# Nanobody mutants against an alpha-glucosidase C-terminal domain

The starting design was a 122-residue nanobody, modelled against a strand-rich surface of the alpha-glucosidase C-terminal domain-containing protein from *Membranihabitans marinus*. All structures and binding effects described here were computed, and none was measured.

Target: MQSGSVEVLHVNPDKNLFFFRRFAEEDPGEILVLLNFSNSEQAFEFELARAGRYHAVLTDEDWDLEEGSYSSTIPGSTARVLKRIGE

Starting design: QVQLVESGGGVVQAGGSLRLSCAASGSDFEILIMAWYRQAPGNVRRLVAAIFPADGLTNYEDSVRGRFTISRDNAENTVSLQMNSLKPEDTAIYYCNVISLDLRTGKVDESWGQGTQVTVSS

Backbone model:
Amino acid sequence: MQSGSVEVLHVNPDKNLFFFRRFAEEDPGEILVLLNFSNSEQAFEFELARAGRYHAVLTDEDWDLEEGSYSSTIPGSTARVLKRIGE
Amino acid sequence: QVQLVESGGGVVQAGGSLRLSCAASGSDFEILIMAWYRQAPGNVRRLVAAIFPADGLTNYEDSVRGRFTISRDNAENTVSLQMNSLKPEDTAIYYCNVISLDLRTGKVDESWGQGTQVTVSS
Repeated sequence: MQSGSVEVLHVNPDKNLFFFRRFAEEDPGEILVLLNFSNSEQAFEFELARAGRYHAVLTDEDWDLEEGSYSSTIPGSTARVLKRIGE
Repeated sequence: QVQLVESGGGVVQAGGSLRLSCAASGSDFEILIMAWYRQAPGNVRRLVAAIFPADGLTNYEDSVRGRFTISRDNAENTVSLQMNSLKPEDTAIYYCNVISLDLRTGKVDESWGQGTQVTVSS
């Protein structure tokens, strides 16, 4: 039996960004997804509510992240996917 | 291992319509995102549209908004892209993209279709 929920974290029509998380009580970690539907690099901010070790699926890197506000950029026409894998 | 099969490409006159389909298959997976990208000659692959199957939310790049519609049949894990009011600048190879969660291992994978050519003549 699989259960999961989606929470939209950010939709910015001016930058055409779409950011959500997928989580479930039975899943060992949440998944963060950001898509940039524009053709330009865009800056974004988000609040990370759950600290942990995150794996960047598409670039195969790991980060240790704390709760709090984050600022970053994403290239145009690009997806970023992070999977929480521990902590 | 999600396998993707694309169909529906072809040649059409400007102002016409085409419908692309992409079927995802495999065992013990959950689809997180289904998306279409396109690659025009001499350019990089660009994101066109995506759908999030869990809640059915959709989004589009600006040049196709209002002309293209992405939709999904959850029972068959099939995503479609209805392309209306086609323009010559829509000419590209269109690729289906799926980001999925392996329910046995918890790993997230990315899969791509083989690509289907869409050519819009003026």

Numbering is sequential along each chain and follows no antibody scheme. The binder's CDR1 lay over target Phe20, Arg22, Ile31 and Val33, while CDR2 covered the patch around target Phe18, Leu35 and Phe37. CDR3 reached target Val57, Leu58, Val81 and Lys83, and the framework met target Asn16 and Ser77. Mutations always refer to the binder.

## 1. Ala50Ile/Ile99Tyr

Ala50 in CDR2 rested against target Phe37, and Ile99 in CDR3 against target Val81. The mutant was predicted to bind far worse than the starting design and could not be placed reliably. Both side chains grew, so crowding was a possible cause.

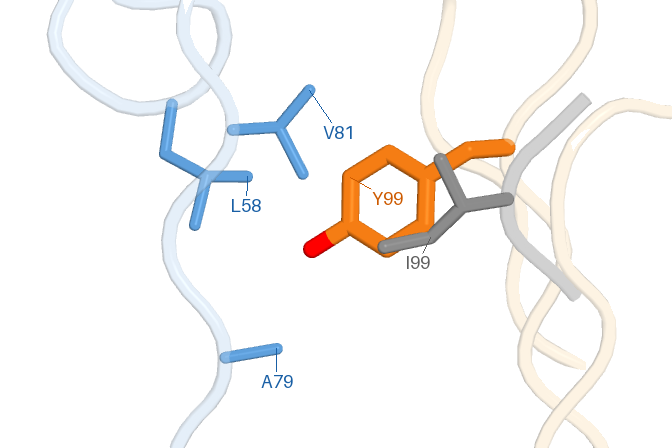
Ile99Tyr with target Leu58, Ala79 and Val81; close-ups show old side chains in gray, new ones in orange and target residues in blue. Dashes in these pictures mark polar contacts in a single prediction; some don't hold up in repeat predictions, and the text doesn't count them.

## 2. Glu30Gln/Ile33Trp/Val108Glu

Glu30 formed a salt bridge with target Arg22, Ile33 touched target Phe20 and Val33, and Val108 met target Ile31, Val57 and Lys83. Predicted binding was far worse, with no dependable pose. Losing the charge pair, inserting a bulky indole or putting a carboxylate on a largely nonpolar patch could each have contributed.

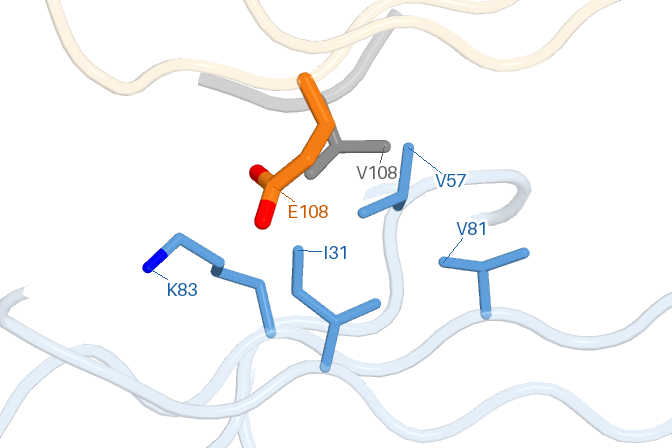
Val108Glu, laid onto the earlier pose, with target Ile31, Val57, Val81 and Lys83.

## 3. Ala50Tyr/Phe52Trp/Glu110Ile

Ala50 adjoined target Phe37, Phe52 covered target Phe18, Phe20 and Leu35, and Glu110 lay against target Leu58. This mutant was also predicted to bind far worse, and its placement was uncertain. Larger aromatics side by side may have overfilled the space under CDR2.

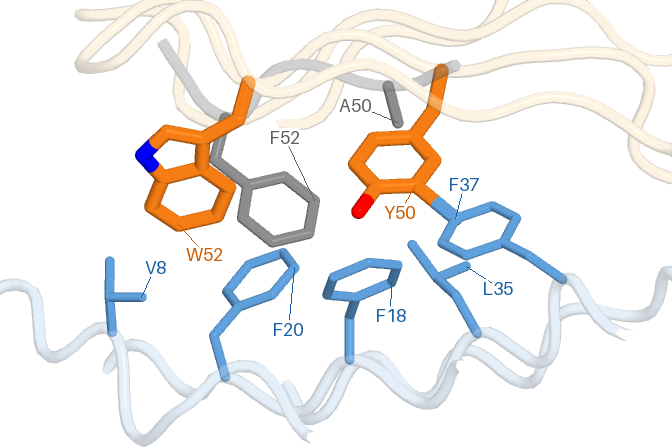
Phe52Trp and Ala50Tyr with target Val8, Phe18, Phe20, Leu35 and Phe37.

## 4. Asp28Phe/Gly106Asp

Asp28 in CDR1 had no lasting target contact, and Gly106 in CDR3 only grazed target Lys83. The pair was predicted to bind better and became the best design so far. Asp106 formed a salt bridge with target Lys83, despite the like charge of nearby target Asp27, and binder Arg46 gained a hydrogen bond to target Asn39. Phe28 stayed clear of the target, making the salt bridge the likelier explanation.

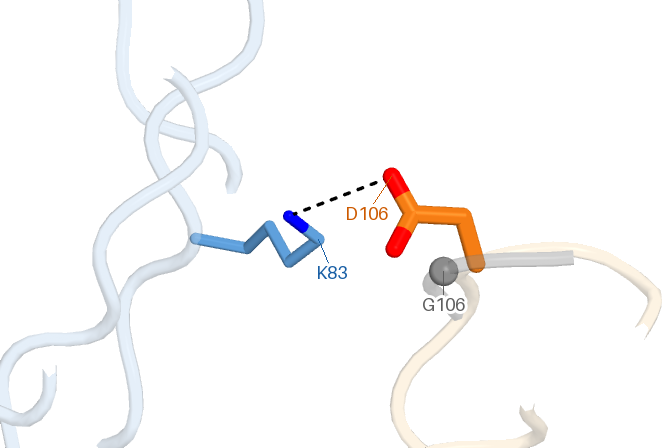
Gly106Asp with target Lys83.

## 5. Ile33Val/Val108Met

Binder Ile33 now sat against target Val33, while Val108 spanned target Ile31, Val57 and Lys83. Although conservative, the mutations were predicted to make binding far worse. The new valine met target Phe20 instead, and Met108 retained only target Ile31. Binder Leu32 lost target Ile31, and Arg46 its bond to target Asn39. Looser packing was the probable cause.

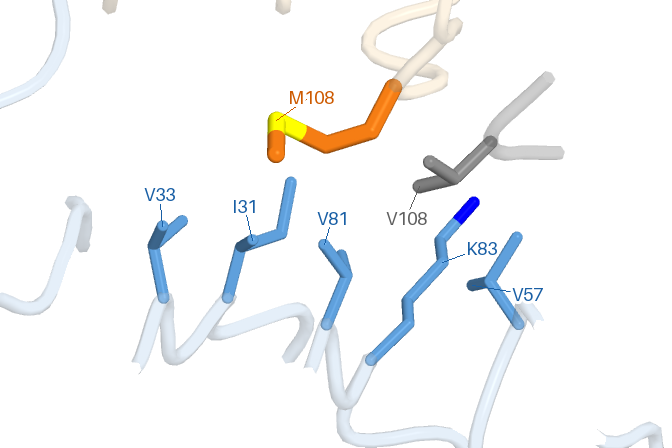
Val108Met with target Ile31, Val33, Val57, Val81 and Lys83.

## 6. Glu30Arg/Ile99Leu/Leu101Ile

Glu30 paired with target Arg22, Ile99 touched target Val81, and Leu101 brushed target Arg22 and Lys83. The mutant was expected to bind far worse and gave no trustworthy pose. Charge reversal opposite target Arg22 was a plausible liability, though the altered branching in CDR3 may also have mattered.

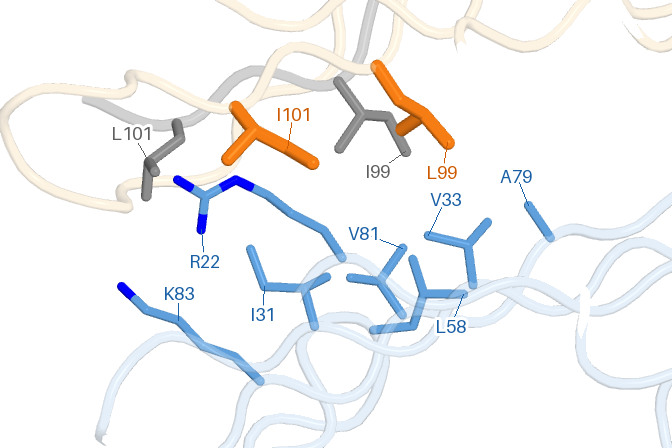
Ile99Leu and Leu101Ile with target Arg22, Ile31, Val33, Leu58, Ala79, Val81 and Lys83.

## 7. Leu32Phe/Phe52Leu

Leu32 lay against target Arg22 and Ile31, and Phe52 against target Phe18, Phe20 and Leu35. Predicted binding was essentially unchanged, and the mutations were not kept. Phe32 exchanged target Arg22 for Val33, while Leu52 gave up target Leu35. Both positions apparently tolerated another hydrophobic shape, unless a gain masked a loss.

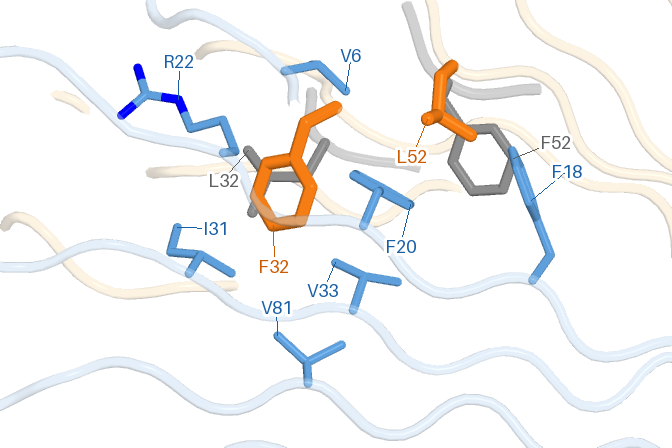
Leu32Phe and Phe52Leu with target Val6, Phe18, Phe20, Arg22, Ile31, Val33 and Val81.

## 8. Asp55Asn/Leu57Tyr/Leu103Pro

Asp55 skimmed target Val6, Leu57 touched target Phe18, and Leu103 reached target Met1. The mutant was predicted to bind about as well as the best design so far, which was retained. Asn55 remained peripheral, and Tyr57 added target Val8. Pro103 had no steady contact, and binder Val108 lost target Lys83, perhaps offsetting the ring's wider reach.

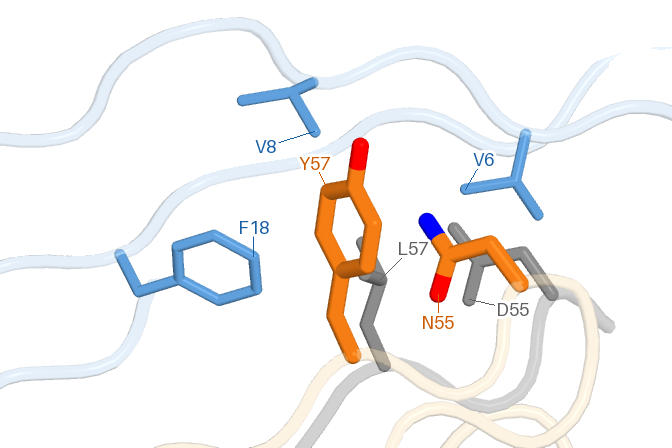
Leu57Tyr and Asp55Asn with target Val6, Val8 and Phe18.

## 9. Phe29Asp/Ile33Leu

In CDR1, Phe29 made no persistent target contact and Ile33 adjoined target Val33. Better binding was predicted, and both mutations were carried forward. Leu33 reached target Leu35, whereas Asp29 only brushed target Met1. Binder Asp106 no longer lay near target Asp27, although Arg46 lost its bond to target Asn39. Leucine's shape may have suited the sheet better, and reduced repulsion may have helped.

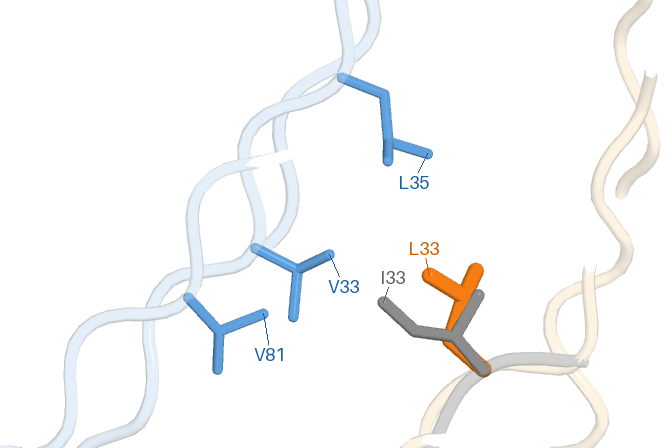
Ile33Leu with target Val33, Leu35 and Val81.

## 10. Ala50Ile/Phe52Val/Asp106Thr

Ala50 touched target Phe37, Phe52 covered target Phe20 and Leu35, and Asp106 paired with target Lys83. The prediction showed little change in binding, and the mutant was set aside. Ile50 extended to target Phe18 and Leu35, while Val52 met target Val6 and Phe20. Thr106 hydrogen-bonded to target Lys83 and touched target Asp27 and Pro28. Other contacts were traded, with losses at target Ser77 and Asn16. Shrinking residue 52 may have made room for Ile50; alternatively, Ile99Tyr had been the difficulty in mutant 1.

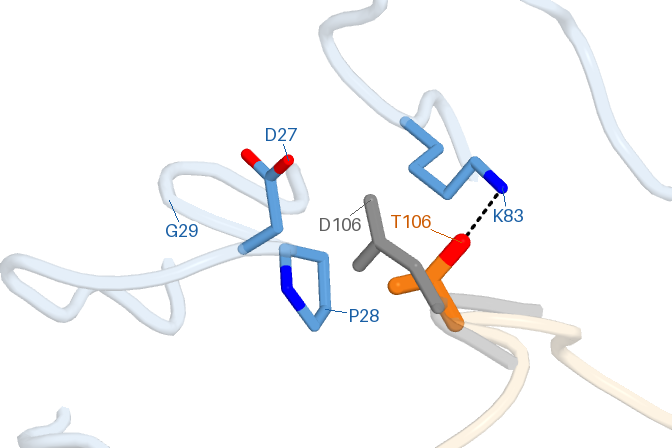
Asp106Thr with target Asp27, Pro28, Gly29 and Lys83.

## 11. Ala50Tyr/Asn59Ile/Ile99Thr

Ala50 faced target Phe37, Asn59 hydrogen-bonded to target Asn16 while touching Phe18 and Phe37, and Ile99 contacted target Val81. The combination was predicted to bind far worse, without a credible pose. Tyrosine may have been too large, isoleucine could not supply the side-chain hydrogen bond, and threonine offered less nonpolar surface.

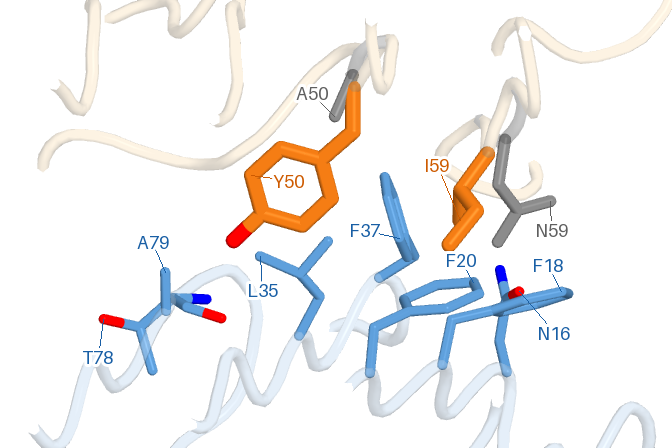
Asn59Ile and Ala50Tyr, laid onto the earlier pose, with target Asn16, Phe18, Phe20, Leu35, Phe37, Thr78 and Ala79.

## 12. Glu30Asn/Leu32Trp/Ala54Val

Glu30 paired with target Arg22, Leu32 touched target Arg22 and Ile31, and Ala54 met target Val6. Far worse binding was predicted. Asn30 lost steady contact, Trp32 added target Val33, and Val54 only skimmed target Arg22. Binder Asp106 lost its salt bridge and approached target Asp27, while Val108 left target Val57. The lost charge pairs probably outweighed the indole's extra packing.

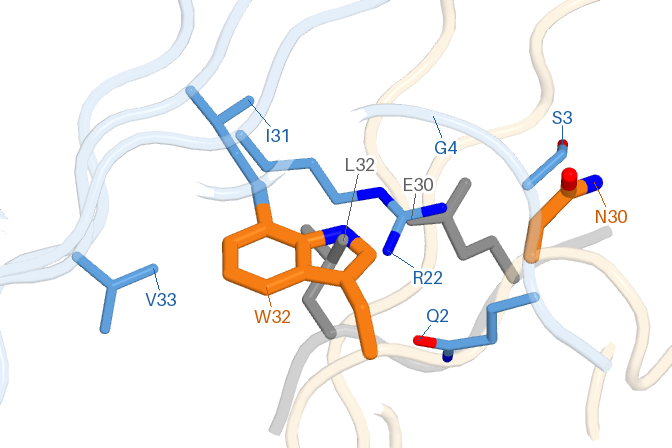
Leu32Trp and Glu30Asn with target Gln2, Ser3, Gly4, Arg22, Ile31 and Val33.

## 13. Glu30Arg/Leu101Gln/Leu103His

Glu30 held its salt bridge to target Arg22, Leu101 lay against target Ile31, and Leu103 grazed target Gln2, Arg22 and Asp27. The mutant was predicted to bind worse. Arg30 rested against the like-charged target Arg22, Gln101 made only faint contacts, and His103 made no lasting ones. Binder Asp106 again neared target Asp27. Losing the salt bridge probably contributed, but the milder decline suggested that Glu30Arg alone did not explain mutant 6.

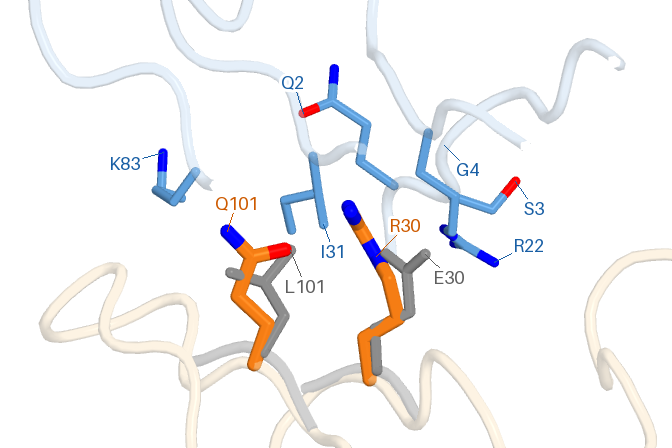
Glu30Arg and Leu101Gln with target Gln2, Ser3, Gly4, Arg22, Ile31 and Lys83.

## 14. Asp29Tyr/Glu110Ile

Asp29 lightly touched target Met1, and Glu110 lay against target Leu58. The pair was predicted to bind far worse. Tyr29 had no steady contact, Ile110 met both target Val57 and Leu58, and binder Asp106 moved close to target Asp27. These changes did not readily explain so large a decline.

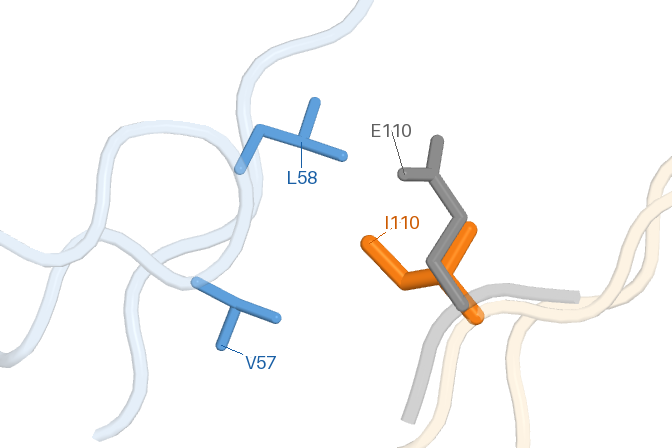
Glu110Ile with target Val57 and Leu58.

## 15. Leu57Phe/Leu103Arg/Glu110Ala

Leu57 contacted target Phe20, Leu103 brushed target Gln2, Arg22 and Asp27, and Glu110 adjoined target Leu58. This mutant was predicted to bind better and became the best design so far. Phe57 spanned target Phe18, Phe20 and Phe37, Ala110 grazed target Val57 and Leu58, and Arg103 lay near the like-charged target Arg22. Neighboring residues repacked, with binder Leu33 gaining target Val33 and Phe52 trading target Leu35 for Val6 and Arg22. Aromatic packing and removal of a carboxylate from a nonpolar patch were both plausible benefits.

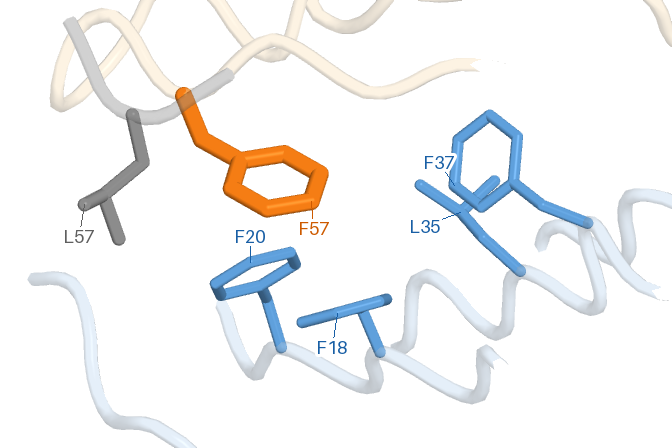
Leu57Phe with target Phe18, Phe20, Leu35 and Phe37.

## 16. Asn59Leu/Ile99Leu/Ala110Tyr

Asn59 hydrogen-bonded to target Asn16, Ile99 touched target Leu58 and Val81, and Ala110 skimmed target Val57 and Leu58. Binding was predicted to be far worse, and the pose shifted. Leu59 lay among target Phe18, Phe20 and Phe37, Leu99 met target Val33 and Val81, and Tyr110 reached target Leu58 and Ala79. Hydrogen bonds from binder residue 59 to target Asn16, and from binder Arg46 to target Asn39 and Ser77, disappeared. The new packing apparently could not replace these anchors.

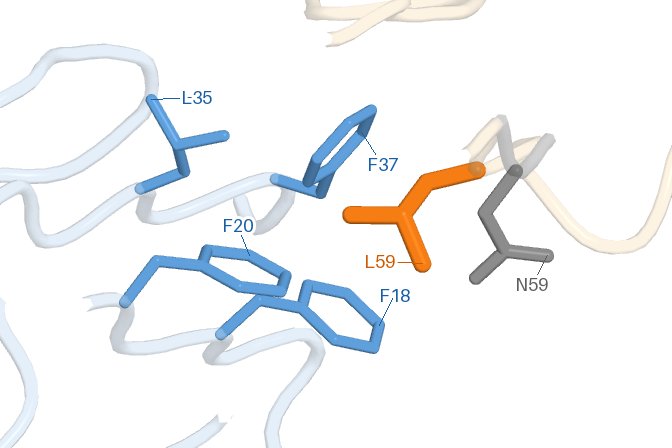
Asn59Leu, with the earlier binder laid onto the new pose, beside target Phe18, Phe20, Leu35 and Phe37.

## The final design and what the predictions favored

Mutant 15 was the best overall, carrying Asp28Phe/Phe29Asp/Ile33Leu/Leu57Phe/Leu103Arg/Gly106Asp/Glu110Ala. It was predicted to bind far better than the starting design, with a confidently modelled interface.

Final design: QVQLVESGGGVVQAGGSLRLSCAASGSFDEILLMAWYRQAPGNVRRLVAAIFPADGFTNYEDSVRGRFTISRDNAENTVSLQMNSLKPEDTAIYYCNVISLDRRTDKVDASWGQGTQVTVSS

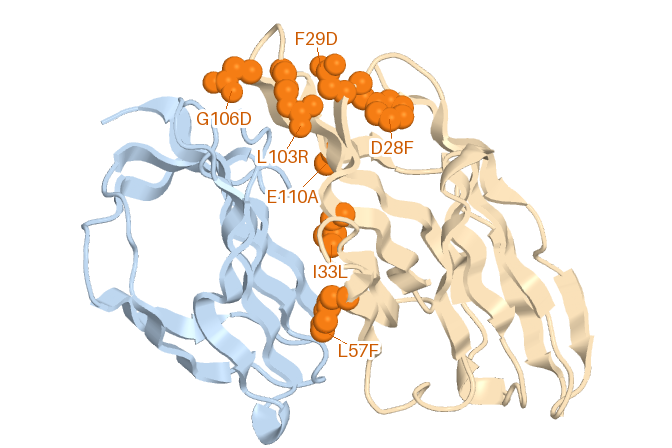
The final complex, with the target in pale blue, the binder in pale orange and side chains differing from the start as orange spheres.

No mutation was tested alone, so preferences at individual positions remained inferences. The predictions favored a fitted hydrophobic center: binder Leu33 over target Val33 and Leu35, Phe57 among the target's phenylalanines, Ile99 against target Leu58 and Val81, and Val108 against target Ile31 and Val57. Binder positions 32 and 52 accepted some hydrophobic exchanges.

Around that center, they favored binder Glu30 opposite target Arg22, and aspartate or possibly threonine at position 106 opposite target Lys83. Binder Asn59, Tyr60, Asp62 and Arg65 hydrogen-bonded to target Asn16, while binder Arg46 and Leu47 secured the region around target Ser77.

The changes to avoid were those recurring in mutants predicted to bind worse: any tested replacement of binder Glu30, Asn59, Ile99 or Val108, tyrosine at position 50, and bulky hydrophobic residues at position 110. Added nonpolar surface appeared useful only where it fitted without displacing the polar anchors.